The site on this target, a DUF4158 domain-containing protein from Ktedonobacterales, posed a problem of mixed chemistry. Its helices and loops set hydrophobic side chains among polar and charged ones, so a binder had to cover greasy surface without leaving buried polar groups short of hydrogen bonds. Nothing was measured experimentally: all structures and binding effects here were computational predictions.

Target sequence: MKCQWEHEELIEHWILSAWDQAQVGNKTGATRLGFAVLLKFFQRKGRFPFFKNEIPGGIISFVATQVGVEPSEYLQYDWQGRTIEYHRALIRKALGFKESSQEDAAHATVAHDRSASARTSR

Starting nanobody (VHH, 117 residues): QVQLQESGGGLVQPGGSLRLSCAASGFISRFAQLRWYRQAPGEEREFVAFITTIGGYTNYADSVKGRFTISRDNGKNTLYLQMNSLKPEDTAVYFCVAVDYFPQQSWGQGTQVTVSS

In silico complex, binder last:
Amino acid sequence: MKCQWEHEELIEHWILSAWDQAQVGNKTGATRLGFAVLLKFFQRKGRFPFFKNEIPGGIISFVATQVGVEPSEYLQYDWQGRTIEYHRALIRKALGFKESSQEDAAHATVAHDRSASARTSR
Amino acid sequence: QVQLQESGGGLVQPGGSLRLSCAASGFISRFAQLRWYRQAPGEEREFVAFITTIGGYTNYADSVKGRFTISRDNGKNTLYLQMNSLKPEDTAVYFCVAVDYFPQQSWGQGTQVTVSS
Repeated sequence: MKCQWEHEELIEHWILSAWDQAQVGNKTGATRLGFAVLLKFFQRKGRFPFFKNEIPGGIISFVATQVGVEPSEYLQYDWQGRTIEYHRALIRKALGFKESSQEDAAHATVAHDRSASARTSR
Repeated sequence: QVQLQESGGGLVQPGGSLRLSCAASGFISRFAQLRWYRQAPGEEREFVAFITTIGGYTNYADSVKGRFTISRDNGKNTLYLQMNSLKPEDTAVYFCVAVDYFPQQSWGQGTQVTVSS
């Protein structure tokens, strides 16, 4: 069992609202779970995860149960494909953020090079 | 711990219908999923259907798809299973199950459904 503060984190930040479930829509399997995880992560952090394993397995299981998908399906979500790029765009649009690669690049590095916004500055 | 009580079982002819109910002693909104399972004599328990409590996403076993409909009423803390076009192979004890977010299961006592001439 997770400790007290981990349960508090899960309940406070990782329960999907009715609005969240509507954004998930009719997606299935790995895409349903991957999208739900990205949506909740973005809402909590204001950014997308830099890599797949940034999200602990307990959180994956917590989200998976809510959307009716086996947690193991997360392994099949492609972290380097067009689907995740599309999901990121959908989430930004749904939350009212304007998509801007120039702004992302400016915010992510000390004024210059990054092949990706915040990811290159680490 | 929530207590779950099924009702609505009974004897019905092939092609007939029944609606099962599952009343919960606490708020069903505290669970992530609500499920139906069944067990025929001498068989292992078999998944029938689930519904997620938020969003209403449903899934059915292939053997019941198109014939059974799962639903719930949050105001009454009740889960339902509408069973249509019943067949003798649907004869079983039907169990209501609530799955929390971690996920742990709470099981009802079951209600008998018998489909025979």

Numbering ran sequentially along each chain, not by an antibody scheme. Each mutant was made from the best design so far, called the parent sequence, and compared with it.

## Mutant 1: F102T/P103Y

In the binder's CDR3, Phe102 rested against target His7, Leu10 and Phe62, and Pro103 against target Thr65. The mutant came out far behind in the prediction, with no reliable placement on the target. Losing the aromatic ring or adding bulk beside it could each have been responsible.

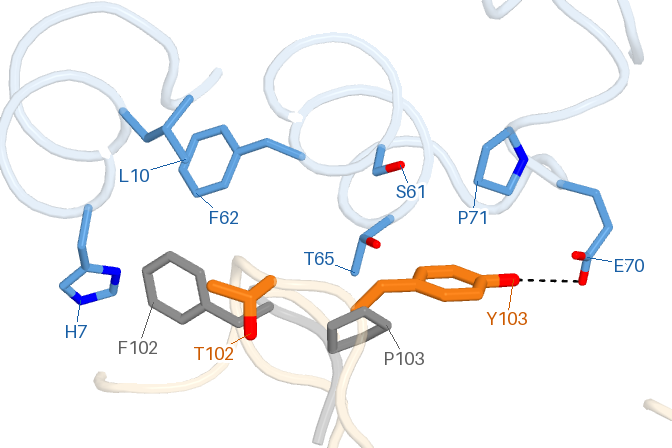
F102T/P103Y near target His7, Leu10, Phe62 and Thr65, with old side chains gray, new ones orange and target residues blue. Throughout, dashed lines are the polar contacts of just the one model drawn; only those that persist from model to model count as bonds in the text.

## Mutant 2: G55L/Y57I

In CDR2, Gly55 grazed target Gln21, while Tyr57 lay against target Arg32. By the model, this pair of edits made binding far less likely, and the pose became uncertain. Isoleucine lacks a flat ring to lay against arginine, and leucine may have strained the loop, but the effects were not separated.

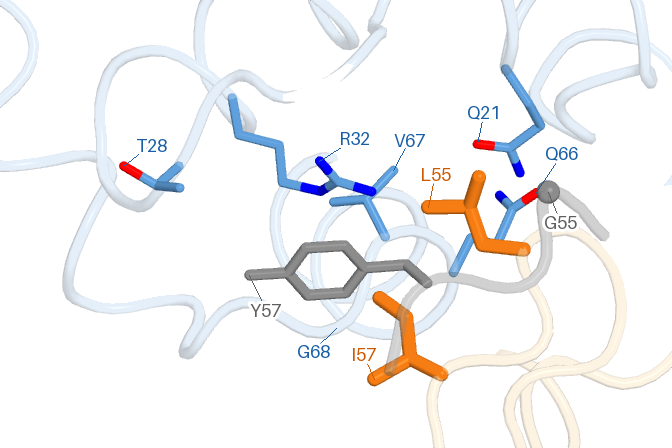
G55L/Y57I near target Gln21, Thr28 and Arg32.

## Mutant 3: F102T

This time binder Phe102, which met target His7, Leu10 and Phe62, was changed alone. The mutant fell far behind the parent sequence in the prediction and had no dependable pose. This edit was therefore damaging even without P103Y, probably because small, polar threonine could not cover that largely hydrophobic patch.

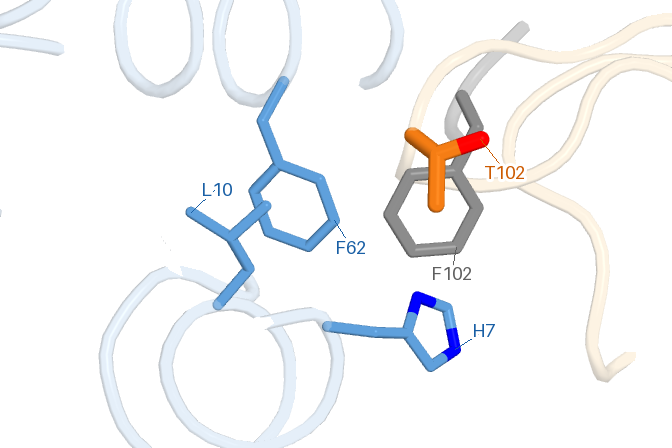
F102T beside target His7, Leu10 and Phe62.

## Mutant 4: G55R

Arginine replaced CDR2 Gly55, which only brushed target Gln21. The model rated the mutant far less likely to bind and could not place it with confidence. So faint a contact did not explain the loss; the loop may have needed glycine's small size or its unusual backbone angles.

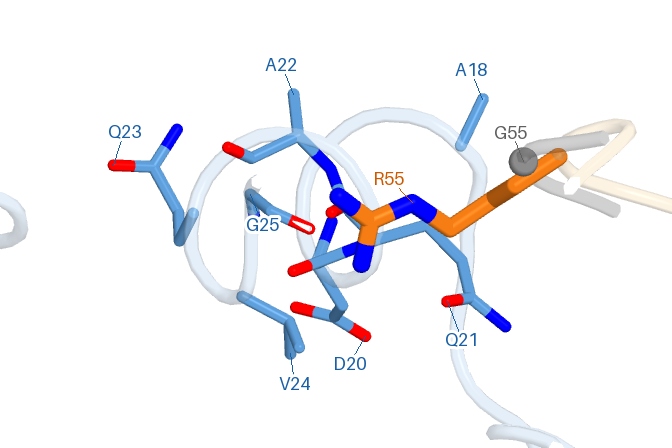
G55R laid onto the parent's pose, near target Ala18, Asp20 and Gln21.

## Mutant 5: A32N

Ala32 in CDR1 was tucked against target Thr65 and Gln66. With asparagine there, the design came out far behind in the prediction. No convincing complex emerged, and a reasonable inference was that a space suited to a methyl group could not accommodate a larger, polar amide.

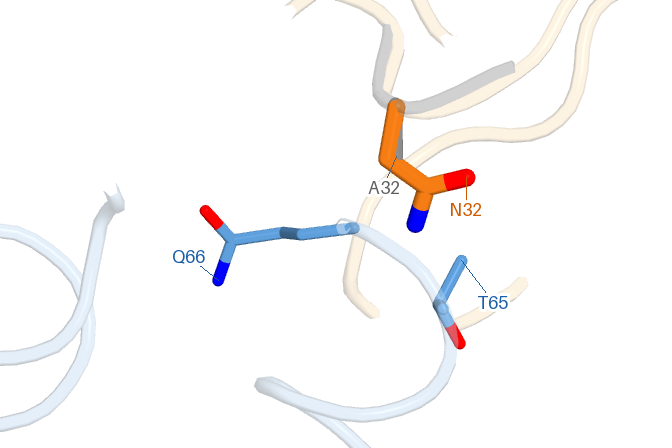
A32N overlaid on the parent's pose beside target Thr65 and Gln66.

## Mutant 6: F50M/I54V

In CDR2, Phe50 touched target Gly68, while Ile54 touched target Ala18 and Gln21 and made a backbone hydrogen bond to the latter. The mutant came out ahead in the prediction, and both edits were carried forward.

Met50 still met target Gly68. Val54 kept its packing and hydrogen bond with target Gln21, though the Ala18 contact was absent from this model. Flexible methionine or the shorter valine may have fitted more comfortably, but neither could be credited alone.

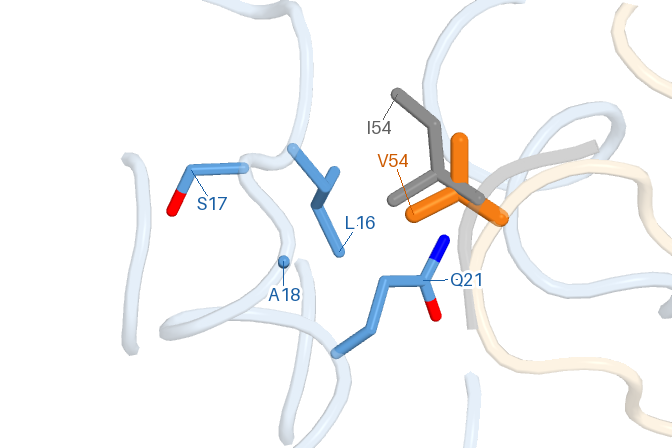
I54V near target Leu16, Ser17, Ala18 and Gln21.

## Mutant 7: V54S

The binder's new Val54, packed against and backbone-bonded to target Gln21, became serine. Binding was far less likely by the model, which found no trustworthy pose. Serine has the same backbone groups, so the loss suggested that a branched, nonpolar side chain mattered here too.

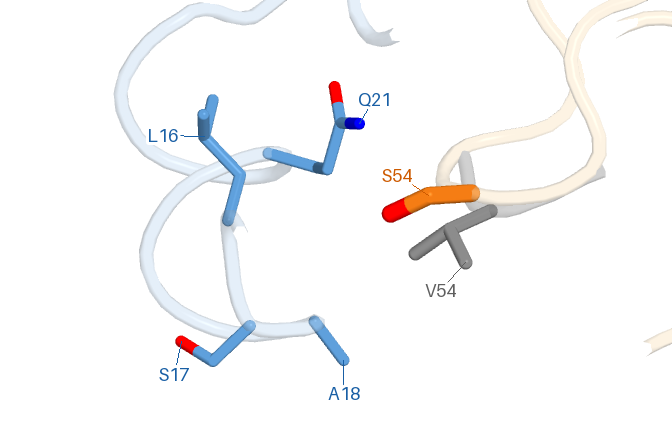
V54S on the parent's pose, near target Ala18 and Gln21.

## Mutant 8: Q33L/Y101I

CDR1 Gln33 lay against target Thr65 and hydrogen-bonded to its backbone, while CDR3 Tyr101 contacted target Phe62 and Gln66. The prediction put this mutant far behind and left its contacts unresolved. Leucine could not supply the side-chain hydrogen bond and isoleucine had no aromatic face, so either edit might have hurt.

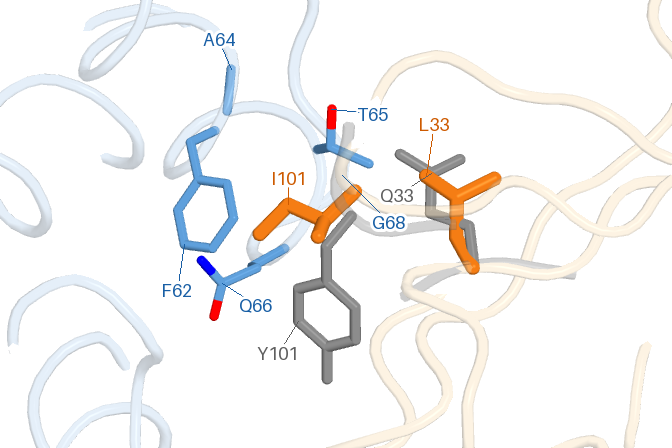
Q33L/Y101I on the parent's pose, near target Phe62, Thr65 and Gln66.

## Mutant 9: Q104V/Q105E

Neither Gln104 nor Gln105 in CDR3 had a lasting contact with the target. The mutant moved ahead in the prediction and became the parent sequence. Val104 and Glu105 made no steady contacts either, so the interface did not explain the gain. An effect on loop shape or overall charge was possible.

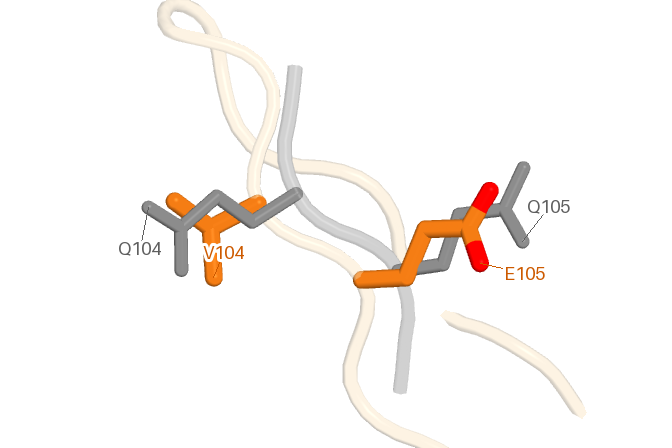
Q104V/Q105E, with no target residue close enough to draw.

## Mutant 10: V54I/Y101F

In the parent sequence, Val54 now touched target Ala18 as well as Gln21, and Tyr101 touched target Ile15, Phe62 and Gln66. The mutant came out about level in the prediction and was not kept.

Ile54 made the same contacts as valine, while Phe101 retained target Phe62 and Gln66 but lost Ile15. The tyrosine hydroxyl seemed dispensable, although the two edits could have offset each other.

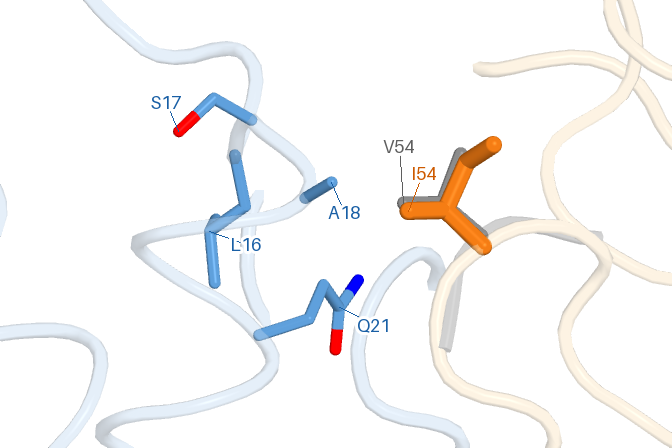
V54I beside target Ala18 and Gln21.

## Mutant 11: T52S/G55P

In CDR2, Thr52 leaned on target Val67, and Gly55 just reached target Gln21. The model judged this mutant far less likely to bind and gave it no clear pose. Proline's rigid backbone may have distorted the loop, in keeping with a need for glycine, but losing threonine's methyl group could also have contributed.

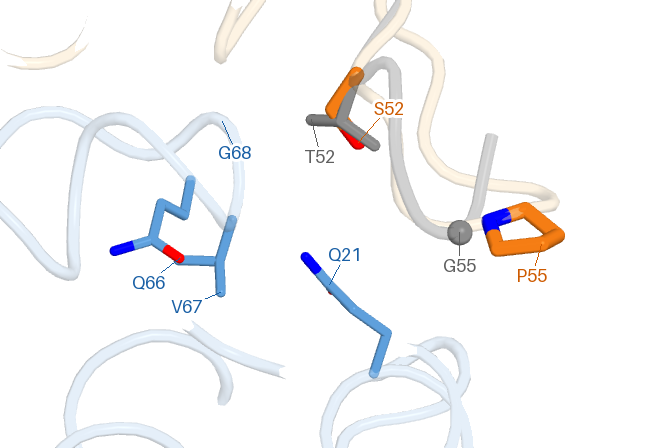
T52S/G55P on the parent's pose, near target Gln21 and Val67.

## Mutant 12: Y101H

Histidine replaced binder Tyr101, which sat against target Ile15, Phe62 and Gln66. This edit left the design far behind in the prediction, without a credible docking arrangement. Aromaticity alone was apparently insufficient: a smaller, more polar ring probably suited the target's isoleucine and phenylalanine poorly.

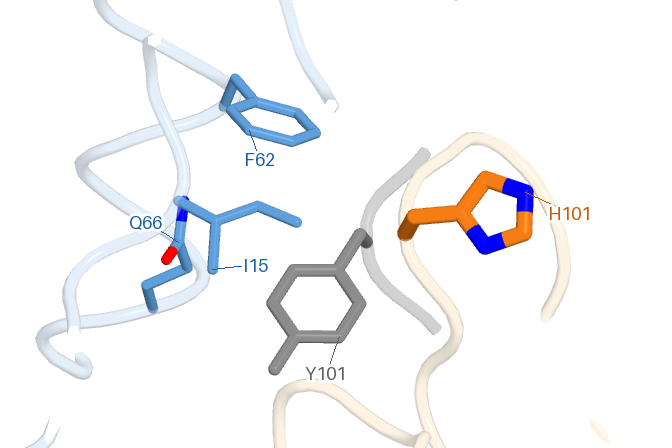
Y101H on the parent's pose, beside target Ile15, Phe62 and Gln66.

## Mutant 13: P103G

By this stage, CDR3 Pro103 made only glancing contact with target Thr65. The glycine mutant was more likely to bind, by the model, and the edit joined the parent sequence. Gly103 had no persistent target contact to account for this. Its flexibility may have let the neighboring binder rings, Tyr101 and Phe102, settle more easily.

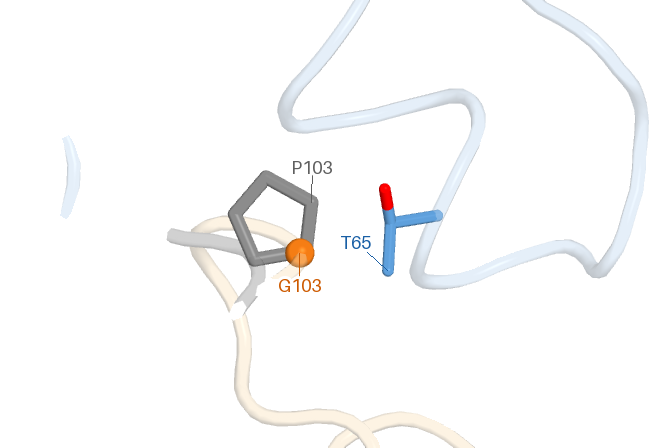
P103G near target Thr65.

## Mutant 14: V104Q

Binder Val104, which had no regular partner on the target, was returned to glutamine. The prediction was essentially unchanged, so valine stayed. Gln104 found no steady partner either. This pointed to Q105E as the likelier source of the gain in mutant 9, though the loop had since acquired Gly103.

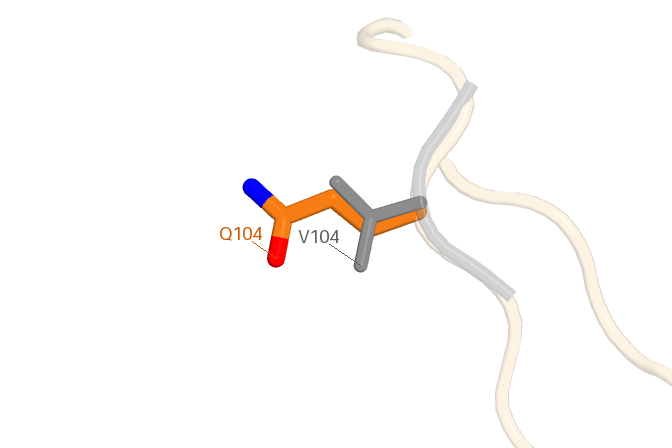
V104Q, with no target residue near enough to show.

## Mutant 15: Y101S

This edit removed the ring that binder Tyr101 held against target Ile15, Phe62 and Gln66. The mutant trailed far behind in the prediction and could not be placed reliably. Serine offered a hydroxyl with little nonpolar surface, supporting the idea that the six-membered ring was tyrosine's useful part.

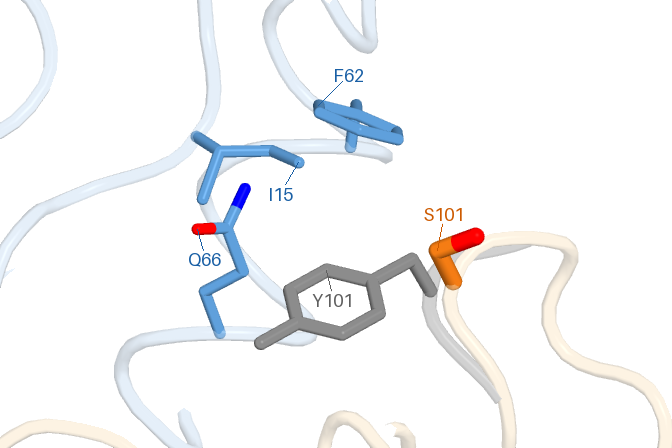
Y101S on the parent's pose, near target Ile15, Phe62 and Gln66.

## Mutant 16: V99G/F102V

In CDR3, Val99 skimmed target Thr65, while Phe102 covered target His7, Leu10, Ile11 and Phe62. Modelled binding became far less likely, with no well-defined complex. Valine at 102 was hydrophobic but probably too short to span the patch, although glycine at 99 might also have loosened the loop.

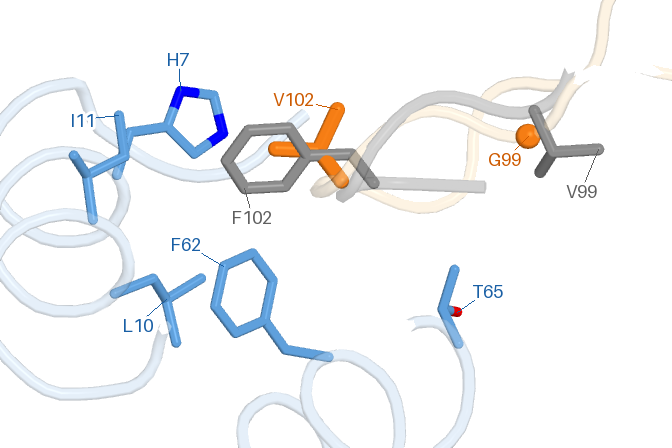
V99G/F102V near target His7, Leu10, Ile11, Phe62 and Thr65.

## Mutant 17: Y57D/D100Q

CDR2 Tyr57 rested on target Arg32, and CDR3 Asp100 lightly touched target Thr65. Together the edits came out far behind in the prediction, leaving the pose in doubt. Aspartate might seem a natural partner for arginine, but it may have lacked the ring's reach and packing surface. D100Q could have shared the blame.

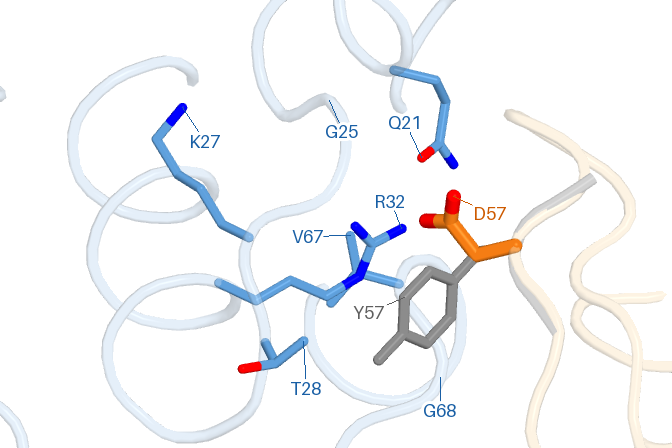
Y57D on the parent's pose, near target Lys27, Thr28 and Arg32.

## Mutant 18: Q33L

Binder Gln33, which packed against target Thr65 and hydrogen-bonded to its backbone, was now edited alone. By the model, the mutant was far less likely to bind, and no secure pose was found. Leucine is roughly similar in size, so the missing hydrogen bond was the likeliest cause.

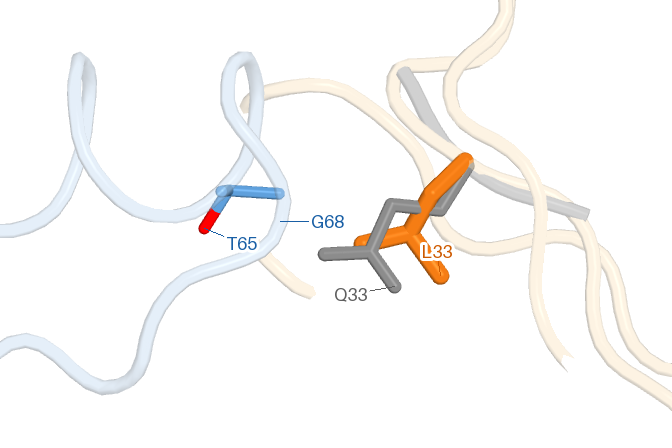
Q33L on the parent's pose, near target Thr65 and Gly68.

## Mutant 19: Y101H

Histidine was tried again in place of binder Tyr101, against target Ile15, Phe62 and Gln66, now with Gly103 in the parent sequence. It again landed far behind in the prediction, with no reliable interface. Any added loop flexibility apparently did not compensate for the smaller, more polar ring.

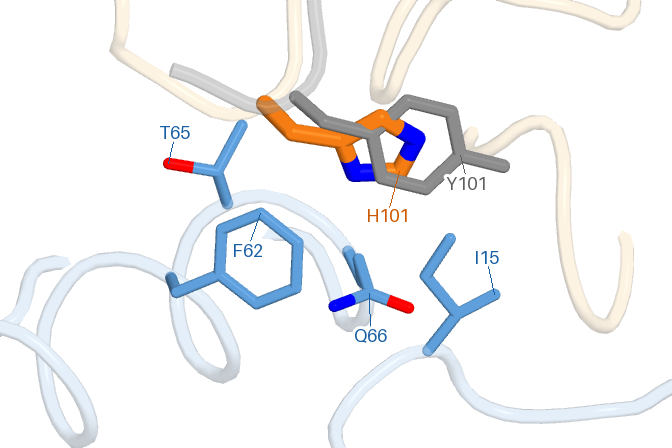
Y101H on the parent's pose, near target Ile15, Phe62, Thr65 and Gln66.

## The resulting design

The overall best was mutant 13, carrying F50M/I54V/P103G/Q104V/Q105E. It came out far ahead of the starting nanobody in the prediction, with a confidently modelled interface.

Final sequence: QVQLQESGGGLVQPGGSLRLSCAASGFISRFAQLRWYRQAPGEEREFVAMITTVGGYTNYADSVKGRFTISRDNGKNTLYLQMNSLKPEDTAVYFCVAVDYFGVESWGQGTQVTVSS

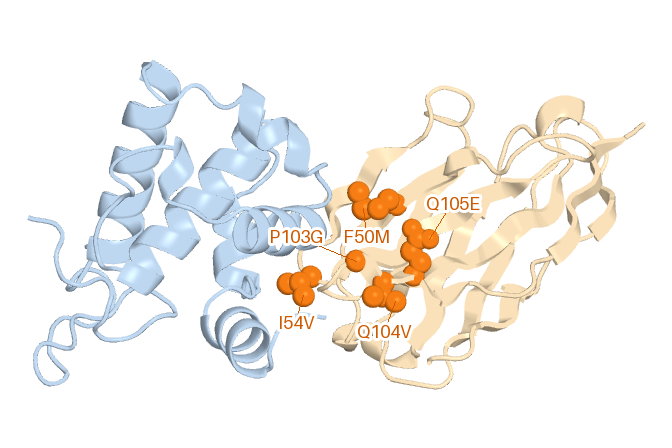
The final complex, with the target pale blue, the binder pale orange and side chains differing from the start as orange spheres.

## What the target wanted

The predictions favored large aromatic side chains in CDR3, with Phe102 on target His7, Leu10, Ile11 and Phe62, and Tyr101 on target Ile15, Phe62 and Gln66. Phenylalanine also appeared acceptable at 101. In CDR1, they favored small Ala32 against target Thr65 and Gln66, and the amide of Gln33 bonded to the backbone of target Thr65.

In CDR2, the preferred design placed a branched nonpolar residue at 54 against target Ala18 and Gln21, followed by Gly55. Binder Met50, Thr52 and Tyr57 met target Gly68, Val67 and Arg32 respectively, though none was tested alone.

Predicted gains came from a conservative pair of CDR2 edits and from the CDR3 stretch just beyond the aromatics, where Gly103 and probably Glu105 helped without steady target contact. By the model, the binder changes to avoid were small or more polar replacements at 101 and 102, serine at 54, added bulk at 32 or 55, and loss of the hydrogen-bonding side chain at 33.